User: The target is copper resistance protein NlpE from Weeksellaceae.

Target sequence: MLQSFPMPAEVEGCSCYFARNQKEYENEQYVYVDDYGNNAYIKLDGHMIKIPMEEGDFDPSNFSKVLEDSEYRISMSGKKTSEQDETMMFTGQLTVLIKKENRTITTPVYGECGC

Starting minibinder: NFLGLEPTIEITRRVFEYDGIVTITLDIELEFDREIDKDEIEELKEEALELAKEKLPGVGPKYQRKRVERENGNTTVTFRFRGAIPTEEYKKLN

Folding the sequences together gives this model.
């Protein structure tokens, strides 16, 4: 089960963080966080999962990321809904593949990327 | 004072506890009746961090995000700081 979590303590500055919807985003209940190219975080079945990121093109108009390790594949896709200063707001979809179980979890997301 | 000015200041604090950790978020909103440039915003961040430390003694807040709104020559800058400490330490502070 994909669960919400607060901003991880080690993430500072430039980051993306997404909740399921605007209300959860305003309450700081995230389902996906990354630190712009080092690590991405999700919480699954009571456990924080940290997946290393590879550097790739980040298009501020079209948010799209695929992250993978031996156990999980995280796919993020989204559309920018606004931009102000260096912060971009997005809506989209998060998909988590749990390889061992061959099981996919999909949720809408609302969140931001910025510094 | 921020930048030697007296902006309108609004502080919002959010606290929640999870898995023996208390997370505290502090939004410091500063409204100026003039334009604030990029270099000034960096100075404001340092000044706002000092205020965050004063408001959250023993927590060690870290910078998370800023938001800048510009309208009619006015500038509103909001800084978000976040700290996380063990629940037992939080109880000692309160």
């Amino acid at each position: 089960m994909l669960q919400s979590f607060p901003m991880p303590a080690e993430v500072e500055g430039c980051s993306c963080y997404f909740a399921r919807n605007q209300k959860e985003y305003e309450n700081e209940q995230y389902v996906y966080v990354d630190d712009y190219g080092n690590n991405a975080y999700i919480k699954l079945d009571g456990h924080m999962i940290k997946i290393p990121m590879e550097e790739g093109d980040f298009d501020p108009s079209n948010f799209s990321k695929v992250l993978e390790d031996s156990e999980y594949r995280i796919s993020m896709s989204g559309k920018k809904t606004s931009e102000q200063d260096e912060t971009m707001m997005f809506t989209g979809q998060l998909t988590v593949l749990i390889k061992k179980e061959n099981r996919t979890i999909t949720t809408p997301v609302y969140g931001e990327c910025g510094c | 004072n921020f930048l030697g000015l007296e902006p309108t200041i609004e502080i919002t604090r959010r606290v929640f506890e999870y898995d023996g950790i208390v997370t505290i978020t502090l939004d410091i909103e500063l409204e100026f009746d003039r334009e604030i440039d990029k270099d000034e915003i960096e100075e404001l961040k340092e000044e706002a961090l000092e205020l965050a430390k004063e408001k959250l003694p023993g927590v060690g807040p870290k910078y998370q995000r800023k938001r800048v709104e510009r309208e009619n020559g006015n500038t509103t800058v909001t800084f978000r700081f976040r700290g996380a400490i063990p629940t037992e330490e939080y109880k000692k502070l309160n």

Expert: All structures and outcomes here are computed rather than measured, with each change in binding reflecting how a model rates the variant's predicted interface.

User: What happens on swapping binder arginine 65 to glutamate? On strand 3, this arginine forms a salt bridge with target Glu112, hydrogen bonds to Tyr17 and the backbone of Ser15 and Gly114, and lies against Tyr17, Gly114 and Cys115.

Expert: The variant ranks far worse than the start, with no reliable pose. Glutamate cannot donate those hydrogen bonds, and its negative charge probably repels target Glu112.

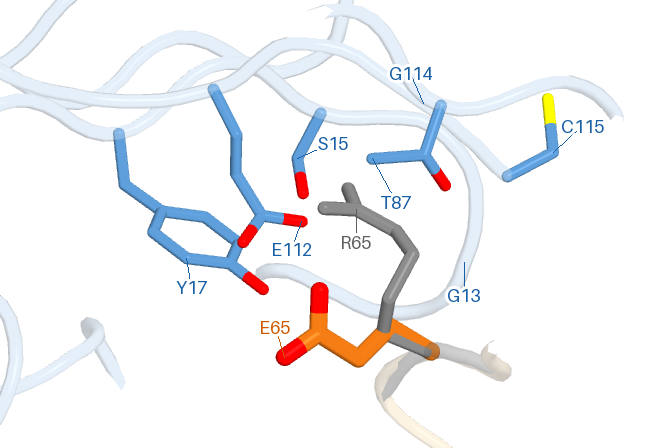
Arginine 65 to glutamate is laid onto the earlier pose near target Tyr17 and Glu112, with the old side chain gray, the new one orange and target residues blue. Here and below, any dashes link polar atoms that lie close in one sampled model; the description keeps to bonds found in a majority of the models.

User: How about binder glutamine 64 to tryptophan with arginine 82 to leucine? Gln64 grazes target Met7, Gly13, Tyr17 and Tyr30. Arg82, on strand 4, rests on target Met7 and hydrogen bonds to the backbone of Pro8 and Val11.

Expert: This pair ranks worse, and its placement is uncertain. Tryptophan may crowd the interface, while leucine gives up the backbone bonds, but the effects cannot be separated.

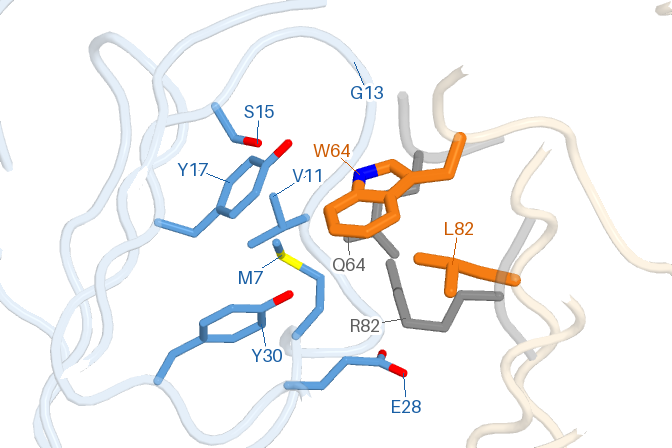
Glutamine 64 to tryptophan and arginine 82 to leucine appear with target Met7, Val11 and Tyr17.

User: And binder aspartate 19 to glutamate with threonine 25 to aspartate? Asp19, in a loop, pairs with target Lys43, while Thr25 on strand 2 touches and hydrogen bonds to target Glu28.

Expert: Together they rank far worse, leaving no dependable pose. An aspartate facing target Glu28 plausibly brings like charges together, though the longer side chain at 19 could also disturb its salt bridge.

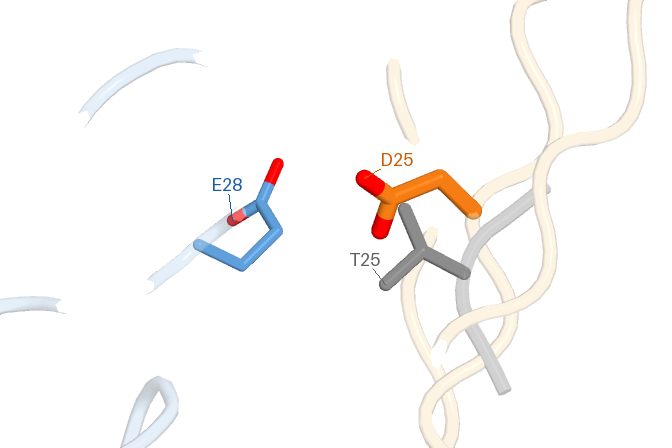
Threonine 25 to aspartate is shown beside target Glu28.

User: What of binder tyrosine 63 to lysine with glutamine 64 to tyrosine? Tyr63 lies against target Gly13 and Cys115 and hydrogen bonds to the Cys115 backbone, while Gln64 makes only glancing contacts.

Expert: The result ranks far worse, and the binder has no convincing position. A new charge at 63 or a bulky ring at 64 might unsettle strand 3 next to binder Arg65.

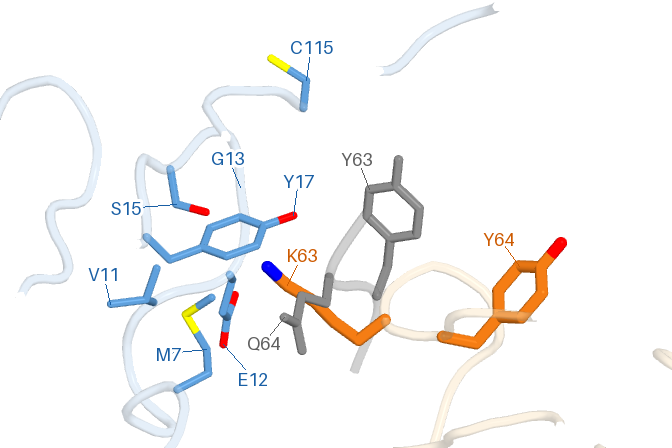
Tyrosine 63 to lysine and glutamine 64 to tyrosine appear near target Gly13, Tyr17 and Cys115.

User: Suppose we combine binder arginine 65 to methionine with glutamate 69 to threonine? Arg65 has its network around target Tyr17 and Glu112, and Glu69 just brushes target Gln84.

Expert: That ranks worse. Met65 keeps only the packing against target Tyr17, Thr69 still brushes Gln84, and binder Arg67 gains a hydrogen bond to target Tyr25. The lost salt bridge and hydrogen bonds at 65 are the likelier cause, since methionine is long and flexible but uncharged.

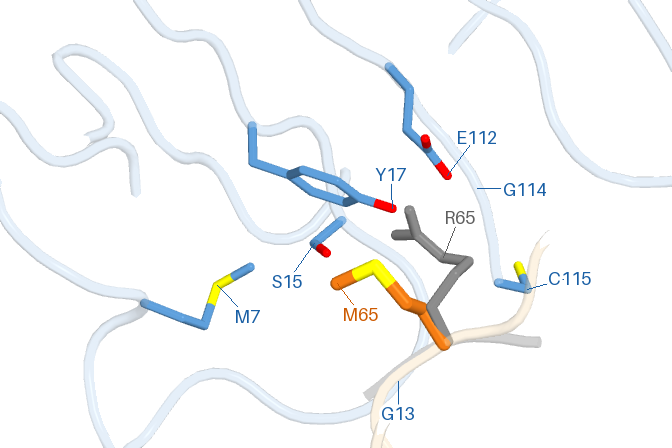
Arginine 65 to methionine is shown with target Tyr17, Glu112 and Gly114.

User: What about binder tyrosine 18 to phenylalanine? This strand 1 tyrosine has no consistent contact with the target.

Expert: It ranks about the same, so the start remains the running best. Phe18 settles against target Ser4 and Pro6. Binder Thr23 also reaches target Pro6, Gln64 meets target Met7, and Tyr63 forms a backbone hydrogen bond with target Gly13. These additions bring no clear gain, and the contacts do not explain why.

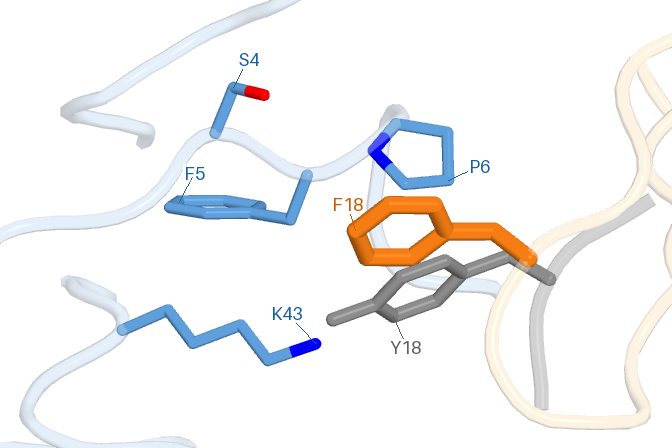
Tyrosine 18 to phenylalanine appears beside target Ser4, Phe5 and Pro6.

User: And binder arginine 65 to tyrosine, replacing the side chain that reaches target Glu112 and the Ser15 and Gly114 backbone?

Expert: Tyrosine ranks far worse and yields no trustworthy pose. Its rigid, neutral ring presumably cannot reproduce arginine's charge and spread of hydrogen bond donors.

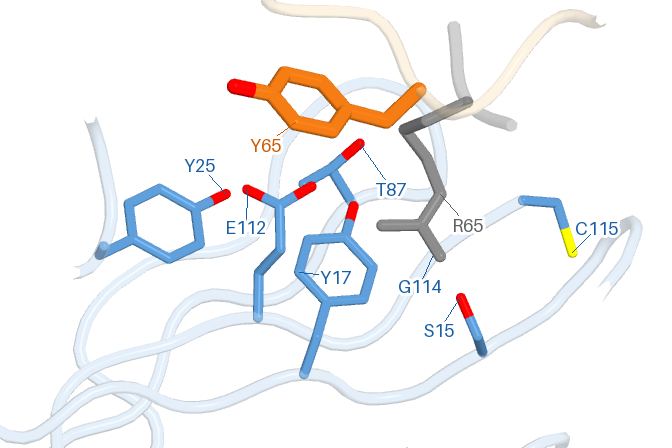
Arginine 65 to tyrosine is shown near target Ser15, Tyr17 and Glu112.

User: How does binder arginine 65 to valine fare? Besides its polar bonds, the arginine lies along target Tyr17, Gly114 and Cys115.

Expert: It too ranks far worse, without a settled pose. Valine generally suits strands, but it is short and nonpolar, so it probably loses both the packing and the polar bonds.

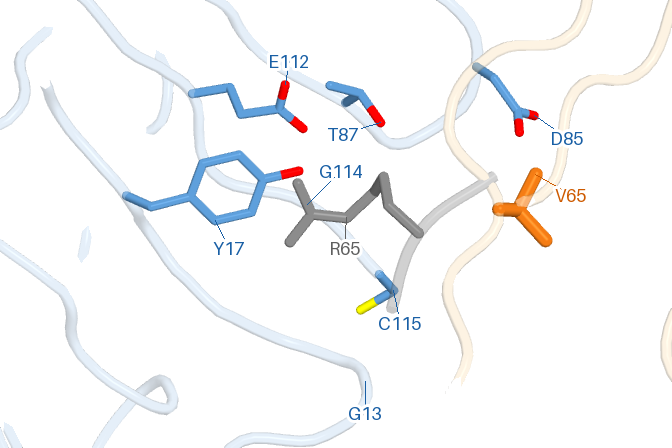
Arginine 65 to valine is laid onto the earlier pose near target Tyr17, Glu112 and Cys115.

User: What about binder phenylalanine 16 to tyrosine with glutamine 64 to arginine? Phe16, on strand 1, rests on target Pro6, and Gln64 lightly touches the patch around target Tyr17.

Expert: The combination ranks far worse, and the model cannot place it with confidence. Every variant so far with a larger residue at 64 has fallen back, which suggests limited room, although each carries a second swap.

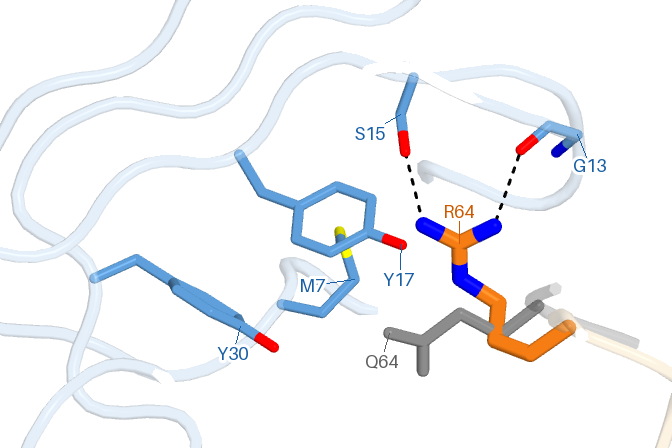
Glutamine 64 to arginine appears with target Met7, Tyr17 and Tyr30.

User: And binder tyrosine 63 to leucine alone? The tyrosine touches target Gly13 and Cys115 and bonds to the latter's backbone.

Expert: The ranking is essentially unchanged, and the swap is not kept. Leu63 makes no lasting target contact, while binder Arg65 picks up a hydrogen bond to the target Cys115 backbone. That may compensate, and the tyrosine ring appears dispensable.

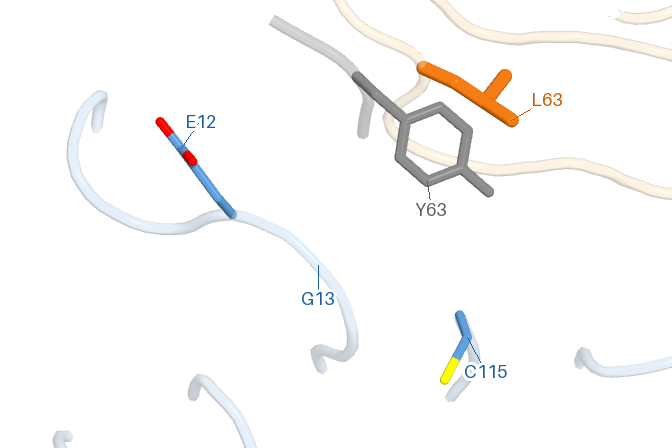
Tyrosine 63 to leucine is shown beside target Glu12, Gly13 and Cys115.

User: What does binder phenylalanine 16 to arginine do, given that the ring sits on target Pro6?

Expert: This variant ranks better and becomes the running best, so Arg16 carries forward. The arginine only skims target Glu26 and Asn27. Its positive charge may suit this acidic stretch, which includes Glu28, but such light contacts do not fully explain the gain.

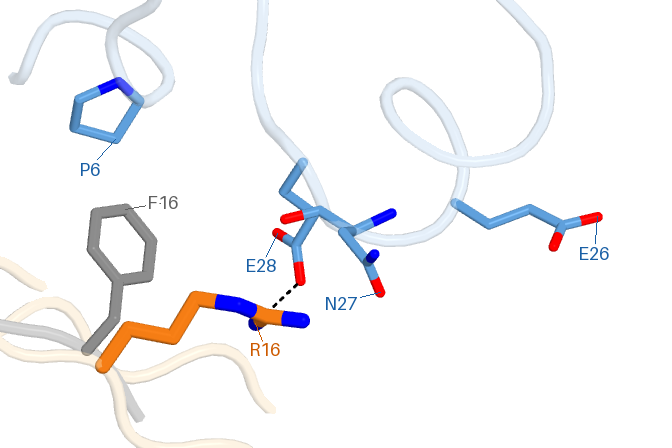
Phenylalanine 16 to arginine appears with target Pro6, Glu26, Asn27 and Glu28.

User: On that design, what about binder valine 68 to histidine? This strand 3 valine touches target Asp85, and its backbone hydrogen bonds to target Gln84.

Expert: It ranks about level with the running best and is left behind. His68 still touches target Asp85, the Gln84 bond disappears, and binder Lys66 gains a salt bridge to Asp85. The loss and gain may roughly cancel.

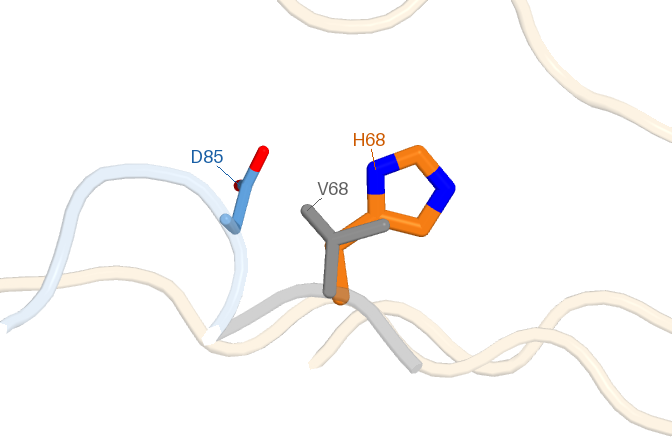
Valine 68 to histidine is shown beside target Asp85.

User: How about binder arginine 14 to lysine with arginine 65 to asparagine? Arg14, on strand 1, forms a salt bridge with target Glu28. Arg65 still pairs with target Glu112, bonds to the Ser15 and Gly114 backbone, and lies on Tyr17, Gly114 and Cys115.

Expert: These swaps rank worse. Lys14 bonds to the target Glu26 backbone instead, and Asn65 hydrogen bonds to target Tyr17 and Glu112 while still touching Tyr17. Binder Lys66 gains a bond to the target Cys115 backbone, and Tyr63 stops packing against target Gly13. Both arginines' salt bridges are gone, and either loss could matter.

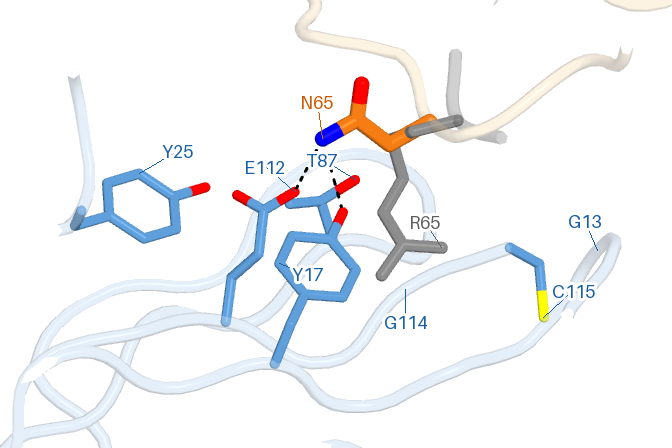
Arginine 65 to asparagine appears near target Tyr17, Glu112 and Gly114.

User: And binder threonine 25 to histidine? The threonine both nestles against target Glu28 and hydrogen bonds to it.

Expert: Histidine ranks worse. It keeps the hydrogen bond but loses the packing. Binder Arg14 and Asp19 lose their salt bridges to target Glu28 and Lys43, and Arg82 loses its bond to the target Pro8 backbone. New hydrogen bonds from binder Arg16, Tyr18 and Arg65, to target Glu26, Gln29 and Gly13 respectively, apparently fail to compensate. The larger ring may shift how the binder sits.

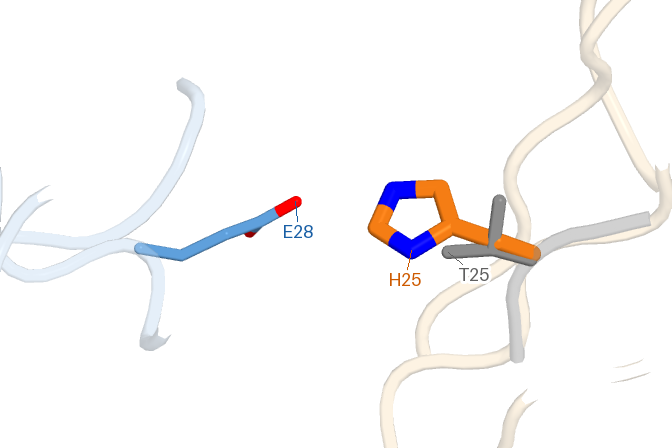
Threonine 25 to histidine is shown beside target Glu28, with the old binder laid onto the new pose.

User: What about binder isoleucine 21 to glutamate with arginine 82 to asparagine? Ile21, on strand 2, has no regular target contact. Arg82 lies on target Met7 and bonds to the Pro8 and Val11 backbone.

Expert: The pair ranks better, and both swaps join Arg16 in the running best. Glu21 also stays clear of the target, and Asn82 only grazes target Met7. Binder Lys62 now rests on target Ala9 and bonds to the Val11 backbone. A shorter residue at 82 may let the lysine take over this loop, but neither swap can be credited alone.

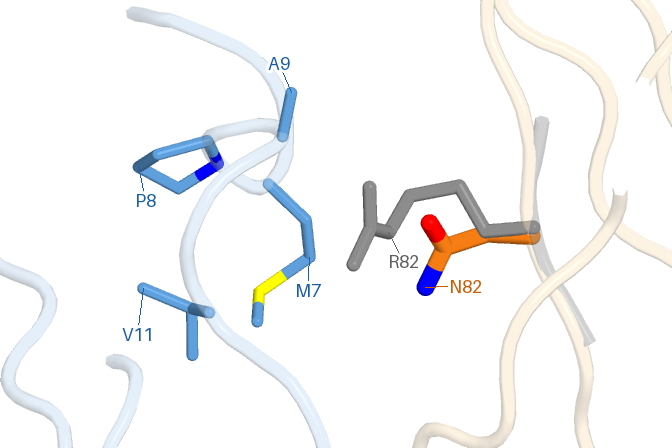
Arginine 82 to asparagine appears with target Met7, Pro8, Ala9 and Val11.

User: And binder arginine 16 to glutamine with arginine 65 to methionine? Arg16 now touches target Asn27 and bonds to its backbone, while Arg65 retains its network around target Glu112.

Expert: This ranks far worse, with no credible pose. Removing two positive charges probably weakens predicted binding to this acidic surface, though each swap's share is unknown.

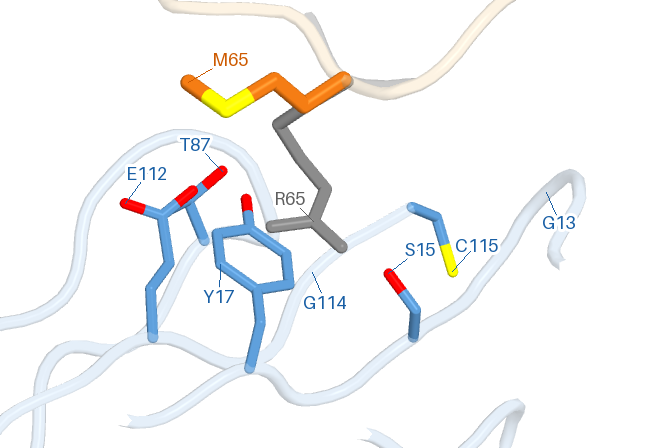
Arginine 65 to methionine is shown near target Ser15, Tyr17 and Glu112.

User: Which design comes out best overall, and what does this target want?

Expert: The best combines phenylalanine 16 to arginine, isoleucine 21 to glutamate and arginine 82 to asparagine. It ranks far better than the start and has a confident predicted interface.

Final sequence: NFLGLEPTIEITRRVREYDGEVTITLDIELEFDREIDKDEIEELKEEALELAKEKLPGVGPKYQRKRVERENGNTTVTFRFNGAIPTEEYKKLN

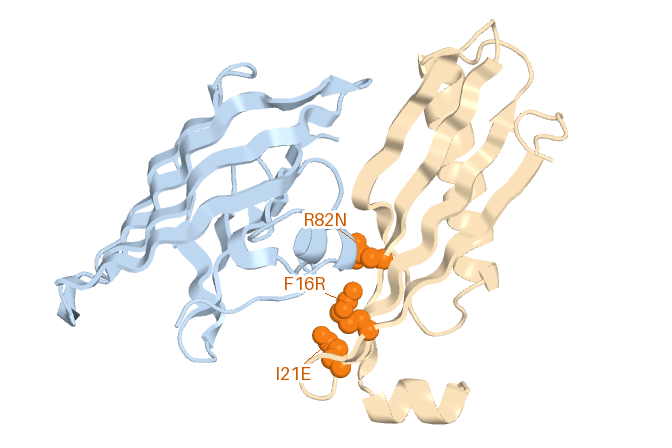
The whole final complex shows the target in pale blue and the binder in pale orange, with side chains that differ from the start as orange spheres.

The predictions most clearly favor arginine at binder position 65, where a long, positive side chain reaches target Glu112, backbone atoms and Tyr17. Every variant replacing it ranks worse. Along the same strand, binder Lys62 holds the target loop from Ala9 to Glu12, Gln64 bonds to target Tyr17, and Lys66 pairs with target Glu86, as does binder Lys38 from helix 1. Position 63 tolerates leucine, and 68 tolerates histidine.

Around target Asn27 and Glu28, the predictions favor binder arginines at 14 and 16 and a small, neutral threonine at 25. Binder Asp19 pairs with target Lys43, while Tyr18 and Thr23 cover target Pro6. They disfavor negative charge at 65 and histidine at 25 and, on the weaker evidence of paired swaps, an acid at 25 or extra bulk at 64.